# Mutations in a minibinder against a bacterial PIN family protein

The target was a putative toxin-antitoxin system toxin component of the PIN family, from bacteria.

Target sequence: MKIVIDTNVVFAALKSQRGASFKLISLLSSERFSIAISVPLVIEYEAILKRGRLSTAITEKDIADFIDFFCYIGDQQEIFFLWRPFLPDSGDDHILEVAVASNCDAIVTYNKRHFKNVEKFGIRVLDPKEFLIELGVIL

Starting binder sequence: DLRAEFRRAYGINDDSPFARFVVFNLYLGYILSEEDGDEEIFEDATEILITAYRRHQRRERRRQ

Structure prediction before any mutation:
């Protein structure tokens, strides 16, 4: 199963251990699913983690190490902006483009309403809890 | 440094991207468990991370 992880999920995972996103990120190392990435997506991950109000115990080096892992395991796709604009918020179009280019099964996000009509590409839209249920790691 | 303590406790001696991720996630889990967490959640995450790290290390040895 291959997915694209939206930036709000990555940020939430570093903010609190109580959400499904923390468990999802812990499972990245487990090889139970794979991820797709692109340069714009990785840049967005880095930007939100550096600008966000994370714990002061988390350094910029920690963030760099975290992002390096996404690049290490991720299926990196070259994105040619073929979709213009498609989604309600055009800032999200590159996430759909990664998912389509990589033949992903799902986009994992807390903002499901931002990804209307993507099921016609054979791509499901799940929140982190729904994804973990589908993996069979929670009930 | 708590990151170094995790490396020593679990025998994480390399500096690969995989090792750095595991060490950071152990550190993150500990910080979050101290702030708003459940010790059981931290322990569960630790088992996931260390199991995956040891599996990864076995695979790396086979490549060599």
């Amino acid at each position: 199963m291959k997915i694209v992880i939206d930036t709000n999920v990555v940020f939430a995972a570093l903010k609190s251990q109580r959400g499904a996103s923390f468990k999802l990120i812990s499972l990245l190392s487990s090889e139970r699913f794979s991820i797709a990435i692109s340069v714009p997506l990785v840049i967005e991950y880095e930007a939100i983690l550096k600008r966000g109000r994370l714990s002061t115990a988390i350094t910029e080096k920690d963030i760099a190490d975290f992002i390096d892992f996404f690049c290490y395991i991720g299926d990196q796709q070259e994105i040619f902006f073929l979709w213009r604009p498609f989604l309600p918020d055009s800032g999200d179009d590159h996430i759909l483009e990664v998912a389509v280019a990589s033949n992903c099964d799902a986009i994992v996000t807390y903002n499901k309403r931002h990804f209307k009509n993507v099921e016609k590409f054979g791509i499901r839209v799940l929140d982190p809890k729904e994804f973990l249920i589908e993996l069979g790691v929670i009930l | 440094d708590l990151r170094a303590e995790f490396r020593r406790a679990y025998g994480i001696n390399d500096d690969s991207p995989f090792a750095r991720f595991v060490v950071f996630n152990l550190y993150l889990g500990y910080i979050l468990s101290e702030e708003d967490g459940d010790e059981e959640i931290f322990e569960d995450a630790t088992e996931i991370l260390i199991t995956a790290y040891r599996r990864h290390q076995r695979r790396e040895r086979r490549r060599q």

All structures and binding effects described here were predicted by computation, not measured in the laboratory.

## Round 1: p.Asp36Leu

Introducing p.Asp36Leu into helix 2 of the starting binder left predicted binding about the same. The backbone of Asp36 had hydrogen-bonded to target Arg18, whereas leucine found no lasting partner. Binder Leu32 also lost target Lys15 and Gln17, and binder Asp38 its backbone bond to Gln17. These losses apparently mattered little, and the starting design was retained.

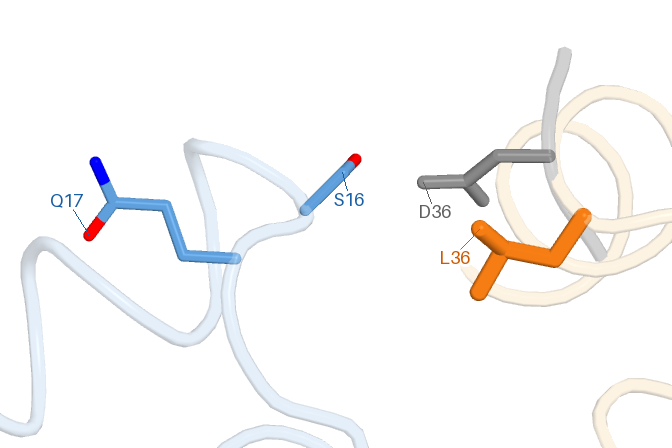
p.Asp36Leu near target Ser16 and Gln17, with the old side chain gray, the new one orange and target residues blue. Each close-up shows one of several predicted models, with close polar atoms joined by dashes; the text follows the consensus of the predictions, so the two can differ.

## Round 2: p.Phe21Gly

With p.Phe21Gly in helix 2, the design was predicted to bind better. Phe21 had rested against target Ile25, Leu28, Phe66 and Phe69, while glycine only grazed Asp65 and Phe69. However, binder Pro17 now reached target Asp68, and binder Phe18 reached target Ile73. Removing the bulky ring may have let the helix settle more favorably. This became the best design so far.

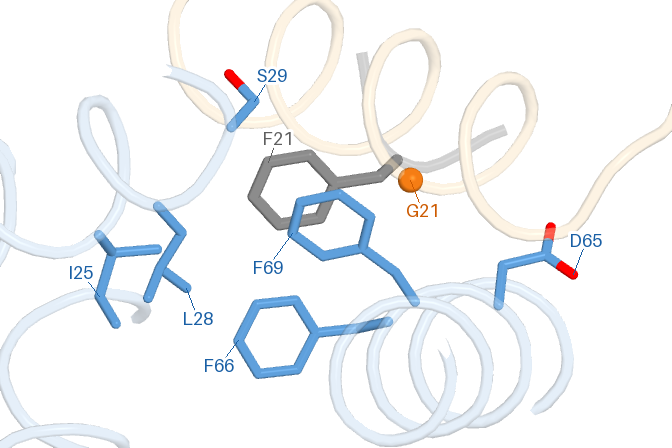
p.Phe21Gly with target Ile25, Leu28, Phe66 and Phe69.

## Round 3: p.Leu32Ile

The helix 2 mutation p.Leu32Ile was expected to leave affinity essentially unchanged. The β-branched isoleucine kept target Ser16 and Phe22 but lost Lys15 and Gln17. Binder Ile31 also left target Ala57 and Ile58, and binder Asp36 lost its bond to target Arg18. Preserving a nonpolar contact with Phe22 may have sufficed. The mutation was not kept.

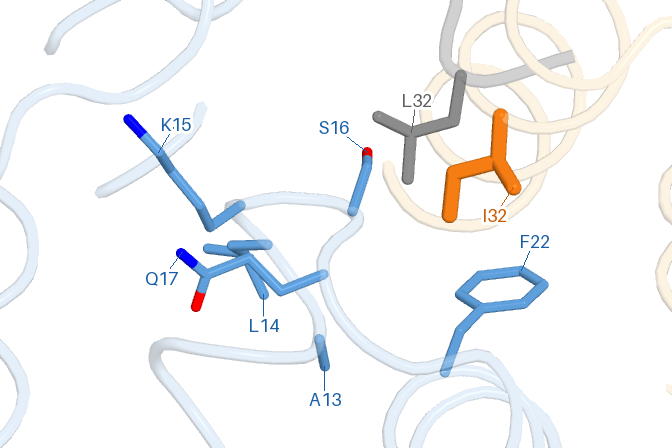
p.Leu32Ile beside target Lys15, Ser16, Gln17 and Phe22.

## Round 4: p.Phe24Tyr and p.Asp36Asn

Together, p.Phe24Tyr and p.Asp36Asn in helix 2 were predicted to impair binding severely and were discarded. The complex could not be modelled reliably, so the new contacts were unknown. Phe24 had occupied a largely hydrophobic site formed by target Leu14, Ile58, Asp62 and Phe66, where an added hydroxyl could be costly to bury. Asparagine also removed a negative charge near target Arg18, and the two effects could not be separated.

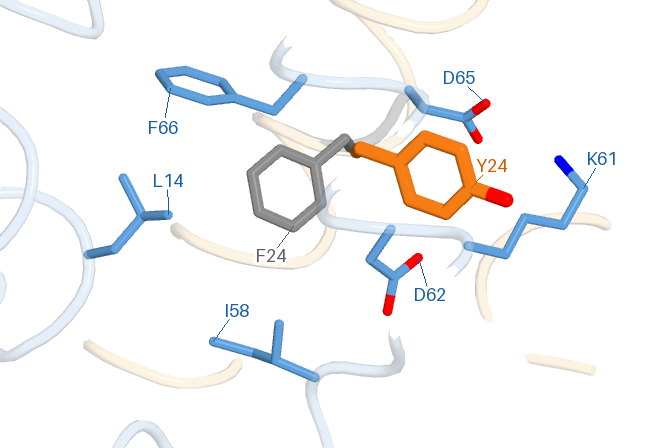
p.Phe24Tyr, overlaid on the earlier design's pose, with target Leu14, Ile58, Asp62 and Phe66.

## Round 5: p.Arg3Tyr and p.Leu32Tyr

The variant carrying p.Arg3Tyr in helix 1 and p.Leu32Tyr in helix 2 was predicted to bind far worse and was dropped. Tyr3 replaced a salt bridge to target Asp62 with a hydrogen bond. Tyr32 hydrogen-bonded to target Leu14, Lys15 and Gln17 and reached Ser55, but no longer touched Phe22. Binder Asp36 lost its bond to target Arg18. The new polar contacts apparently could not replace the lost charge pairing and nonpolar packing.

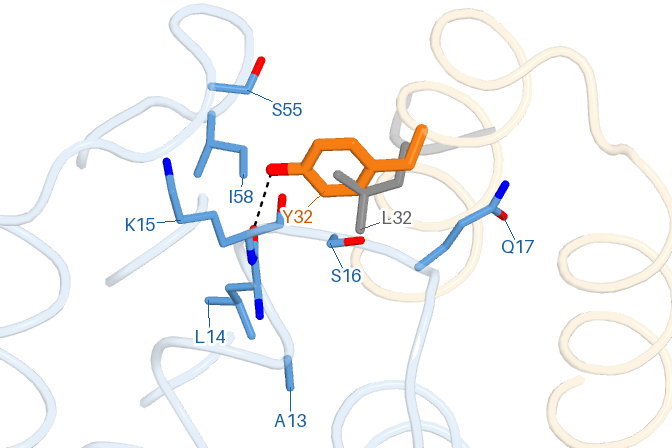
p.Leu32Tyr with target Leu14, Lys15, Ser16, Gln17 and Ser55.

## Round 6: p.Phe24His and p.Ile31Val

Combining p.Phe24His and p.Ile31Val in helix 2 was expected to reduce affinity sharply. No dependable binding arrangement emerged. Histidine put a smaller, polar ring where phenylalanine had met target Leu14, Ile58 and Phe66, while valine shortened a side chain that had touched target Ala57 and Ile58. Either could have weakened hydrophobic packing, and neither was kept.

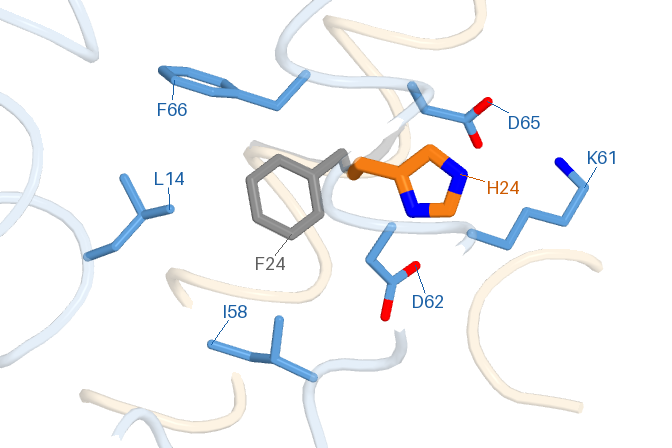
p.Phe24His, superimposed on the earlier design's pose, with target Leu14, Ile58, Asp62 and Phe66.

## Round 7: p.Gly21Pro

On its own, p.Gly21Pro was predicted to impair binding greatly. Gly21 had only brushed target Asp65 and Phe69, and the proline variant could not be placed with confidence. Proline lacks the amide hydrogen needed for helical hydrogen bonding, so it probably distorted helix 2, which carried much of the interface. Glycine stayed.

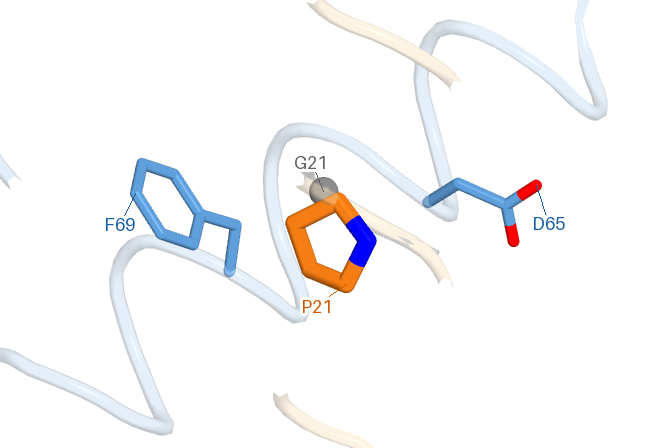
p.Gly21Pro near target Asp65 and Phe69.

## Round 8: p.Asp36Glu and p.Ala52Gly

Together, p.Asp36Glu in helix 2 and p.Ala52Gly in helix 3 were predicted to improve binding. Glu36 retained aspartate's contact and backbone bond with target Arg18, adding a salt bridge to it and hydrogen bonds to target Ser16 and the Gln17 backbone. Gly52 gave up most of alanine's contact with target Ser29, and binder Ile31 lost target Ile58. Glutamate's longer reach was a plausible explanation, although neither mutation was tested alone. Both joined p.Phe21Gly in the best design so far.

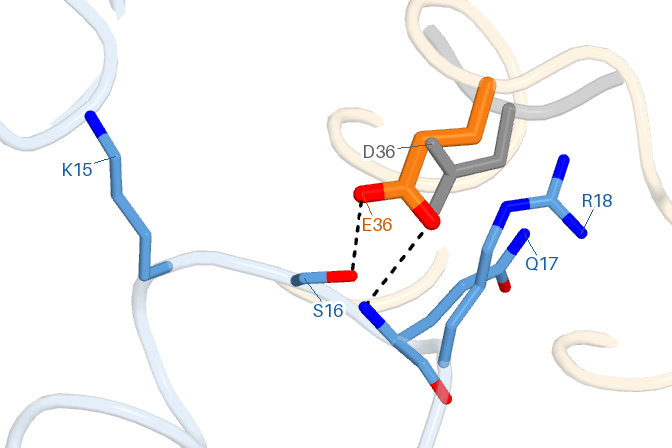
p.Asp36Glu beside target Ser16, Gln17 and Arg18.

## Round 9: p.Glu36Gln and p.Phe42Trp

The design with p.Glu36Gln in helix 2 and p.Phe42Trp in helix 3 was predicted to bind worse and was set aside. Gln36 still hydrogen-bonded along the target loop from Lys15 to Arg18 but, being neutral, lost the Arg18 salt bridge. Trp42, like phenylalanine, only skimmed target Gln17. The missing charge was the likelier cause, though tryptophan could have contributed.

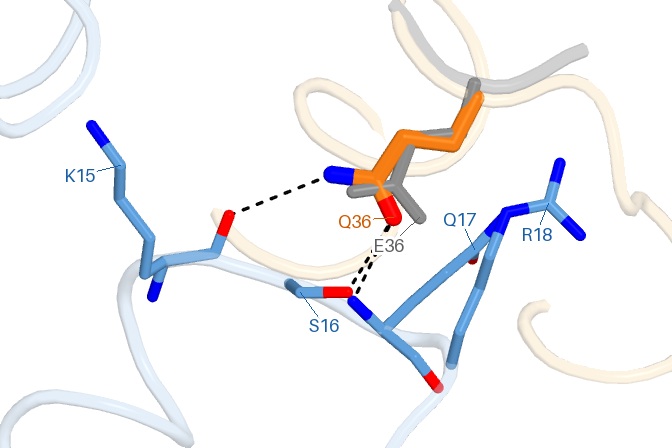
p.Glu36Gln with target Lys15, Ser16, Gln17 and Arg18.

## Round 10: p.Ile48Leu and p.Glu60Phe

The helix 3 mutations p.Ile48Leu and p.Glu60Phe were expected to reduce affinity and were not retained. Leu48 touched target Leu27 as isoleucine had, while Phe60 lost glutamate's marginal contact with target Tyr72. These small differences did not explain the result.

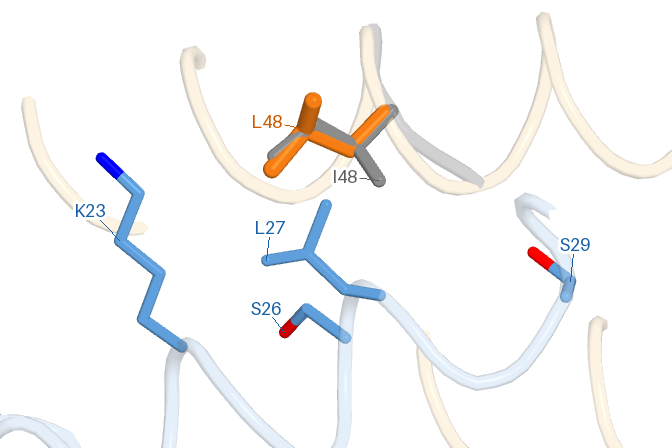
p.Ile48Leu near target Ser26, Leu27 and Ser29.

## Round 11: p.Ile41Met

Predicted binding was about the same after p.Ile41Met in helix 3. Methionine lay against target Gln17 and Phe22 just as isoleucine had, suggesting that the site accepted either a branched or a flexible hydrophobic side chain. Isoleucine remained.

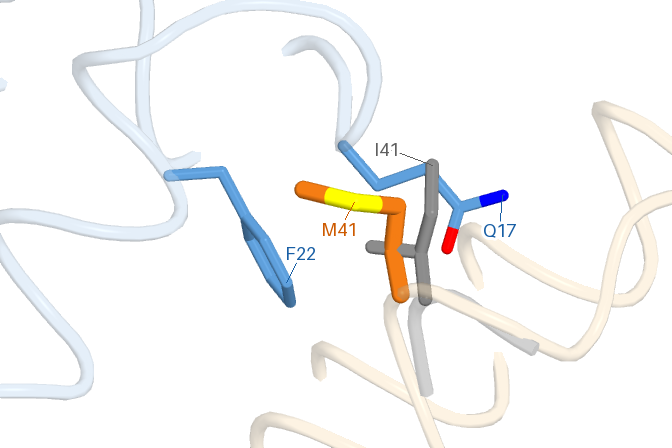
p.Ile41Met with target Gln17 and Phe22.

## Round 12: p.Arg20Tyr

The helix 2 mutation p.Arg20Tyr was predicted to impair binding and was rejected. Arg20 had formed salt bridges with target Asp65 and Asp68. Tyrosine still leaned on Asp65 but could pair with neither charge, suggesting that this acidic patch needed a positive partner.

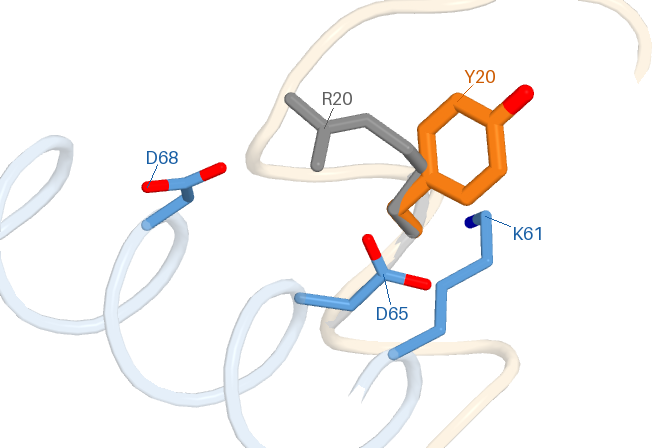
p.Arg20Tyr with target Lys61, Asp65 and Asp68.

## Round 13: p.Leu32Ser and p.Glu36Ser

With p.Leu32Ser and p.Glu36Ser in helix 2, the design was predicted to bind worse. Ser32 hydrogen-bonded to the target Gln17 backbone but lost Lys15, Ser16 and Phe22. Ser36 scarcely reached target Arg18, forfeiting glutamate's salt bridge and hydrogen bonds. Neighbors shifted too: binder Leu28 gained target Gln17 and Ile58, while binder Glu35 lost its bond to target Ser55. The serines were probably too short to hold this region, and both were dropped.

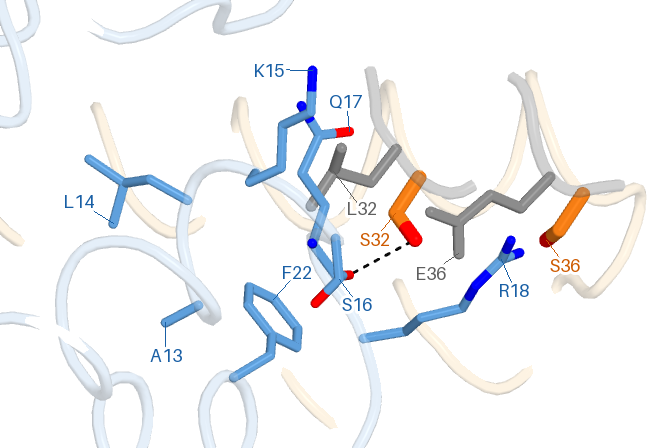
p.Leu32Ser and p.Glu36Ser with target Lys15, Ser16, Gln17, Arg18 and Phe22.

## Round 14: p.Arg3Lys and p.Phe24Trp

Pairing p.Arg3Lys in helix 1 with p.Phe24Trp in helix 2 was expected to reduce affinity. Lys3 preserved the salt bridge to target Asp62. Trp24 kept target Leu14, Asp62 and Phe66 and hydrogen-bonded to the Asp62 backbone, but lost Ile58. The larger ring may have fitted less well, although a cost from lysine could not be excluded. Neither was carried forward.

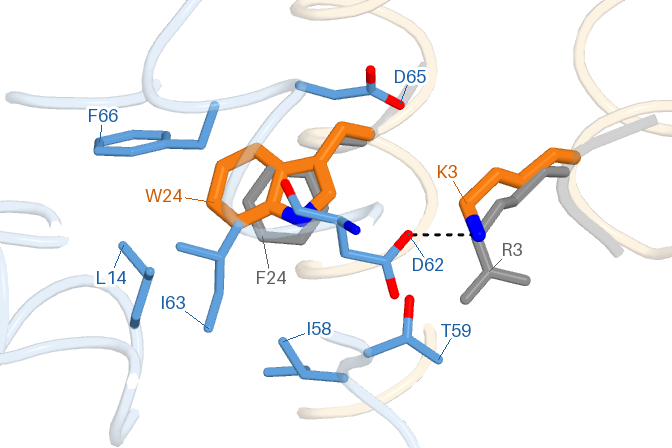
p.Phe24Trp and p.Arg3Lys with target Leu14, Ile58, Asp62 and Phe66.

## Round 15: p.Phe24Leu and p.Glu60Val

The combination of p.Phe24Leu in helix 2 and p.Glu60Val in helix 3 was predicted to impair binding and was discarded. Leu24 retained target Asp62 and Phe66 but fell short of Leu14 and Ile58, suggesting an underfilled site. Val60 made no persistent contact, though binder His56 gained a hydrogen bond to target Tyr72. Binder Glu36 and Asp38 lost their backbone bonds to target Arg18 and Gln17, respectively.

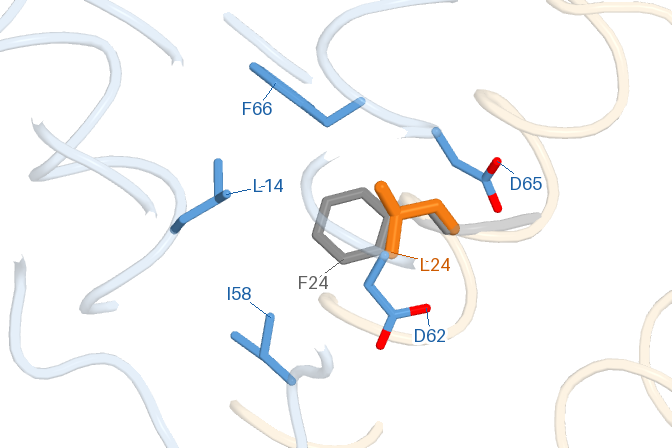
p.Phe24Leu with target Leu14, Ile58, Asp62 and Phe66.

## Round 16: p.Ala9Glu

In helix 1, p.Ala9Glu was expected to have little effect on affinity. Neither residue engaged the target consistently, so the added charge had no partner there. Binder Phe24 lost target Ile58 without evident cost, suggesting that this contact alone did not explain the earlier outcomes at position 24. Alanine was retained.

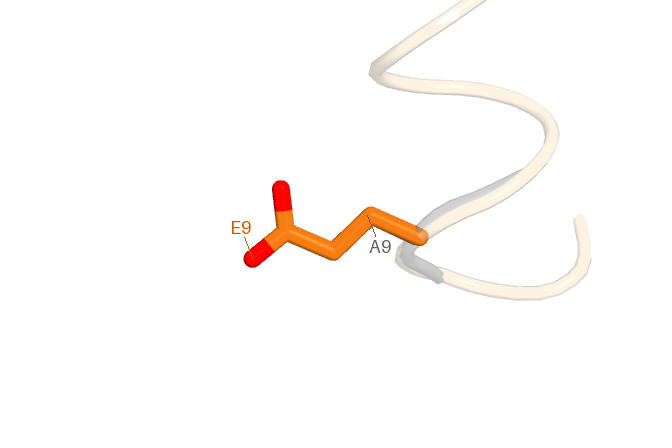
p.Ala9Glu, with no target residue close enough to be drawn.

## Round 17: p.Phe18Leu and p.Ile48Val

The variant with p.Phe18Leu in helix 2 and p.Ile48Val in helix 3 was predicted to bind worse and was not kept. Leu18 still met target Phe69 and Tyr72 but lost Ser29 and Ile73, while Val48 maintained contact with target Leu27. Reduced coverage at position 18 offered one explanation, but both side chains had shrunk.

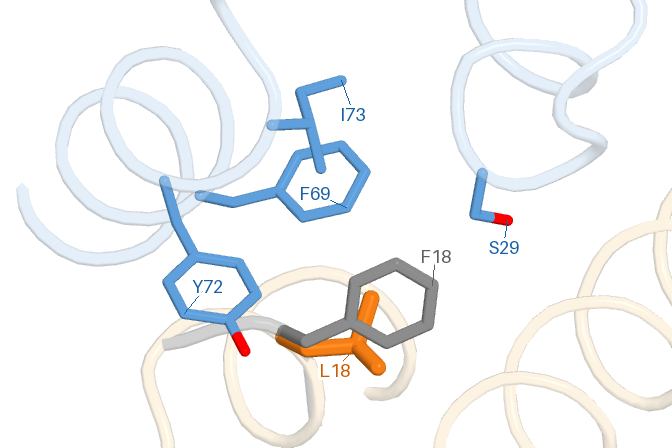
p.Phe18Leu with target Ser29, Phe69, Tyr72 and Ile73.

## Round 18: p.Arg3His and p.Pro17Leu

Introducing p.Arg3His in helix 1 and p.Pro17Leu in helix 2 was predicted to impair binding. His3 exchanged the salt bridge to target Asp62 for a hydrogen bond, while Leu17 kept proline's contacts with target Asp68 and Tyr72. Binder Tyr27 gained target Asp62, but binder Phe24 lost target Ile58, and binder Arg20 lost its salt bridges to target Asp65 and Asp68. Weaker charge pairing probably contributed, and both mutations were dropped.

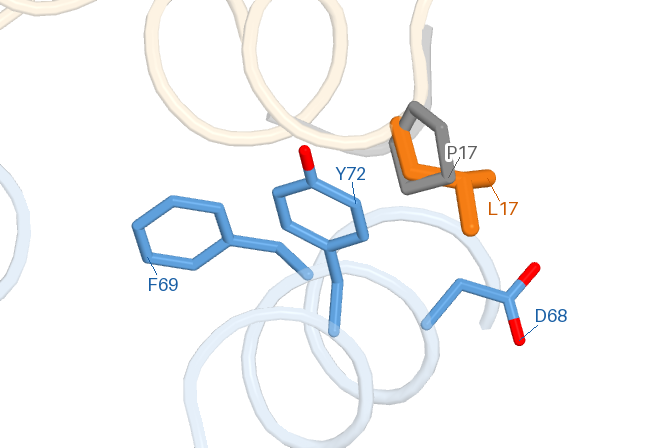
p.Pro17Leu near target Asp68, Phe69 and Tyr72.

## Round 19: p.Glu40Ala

The design with p.Glu40Ala in helix 3 was predicted to bind about equally well. Neither residue made sustained contact with the target. A salt bridge appeared between binder Asp44 and target Lys23 without clear benefit, and the mutation was not adopted.

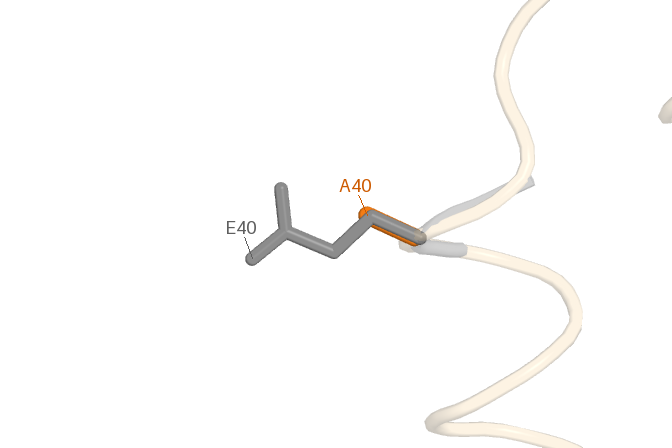
p.Glu40Ala, with no target residue near enough to be shown.

## The best design and what the predictions favored

The best design overall came from round 8 and carried p.Phe21Gly, p.Asp36Glu and p.Ala52Gly. It was predicted to bind far better than the starting binder, with a confidently modelled interface.

Final binder sequence: DLRAEFRRAYGINDDSPFARGVVFNLYLGYILSEEEGDEEIFEDATEILITGYRRHQRRERRRQ

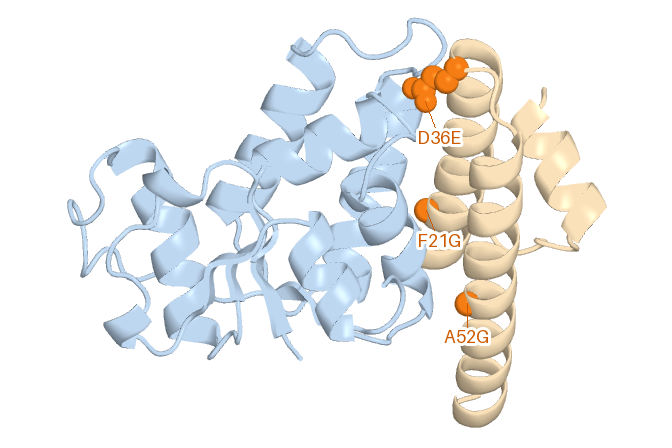
The final complex, with the target pale blue, the binder pale orange and side chains that differ from the start as orange spheres.

The predictions favored a hydrophobic face on binder helix 2. Phe18 covered target Phe69, Tyr72 and Ile73, and Phe24 filled the site lined by target Leu14, Ile58 and Phe66. Every replacement of either came in a variant predicted to bind worse, though always alongside another mutation. Binder Leu28, Leu32, Ile41 and Ala45 surrounded target Phe22, with isoleucine tolerated at position 32 and methionine at 41. Position 21 favored glycine over phenylalanine, despite the ring's more extensive contacts.

Around this face, the predictions favored complementary charges: arginine at binder position 20 for target Asp65 and Asp68, a positive residue at 3 for target Asp62, and glutamate at 36 for target Arg18 and its loop. The evidence was most direct for Arg20, which was mutated alone. Mutations at binder positions 9 and 40, off the interface, offered no predicted gain. The predictions argued against proline at position 21, polar or differently sized residues at 24, serine or tyrosine at 32, and trading salt bridges for neutral contacts.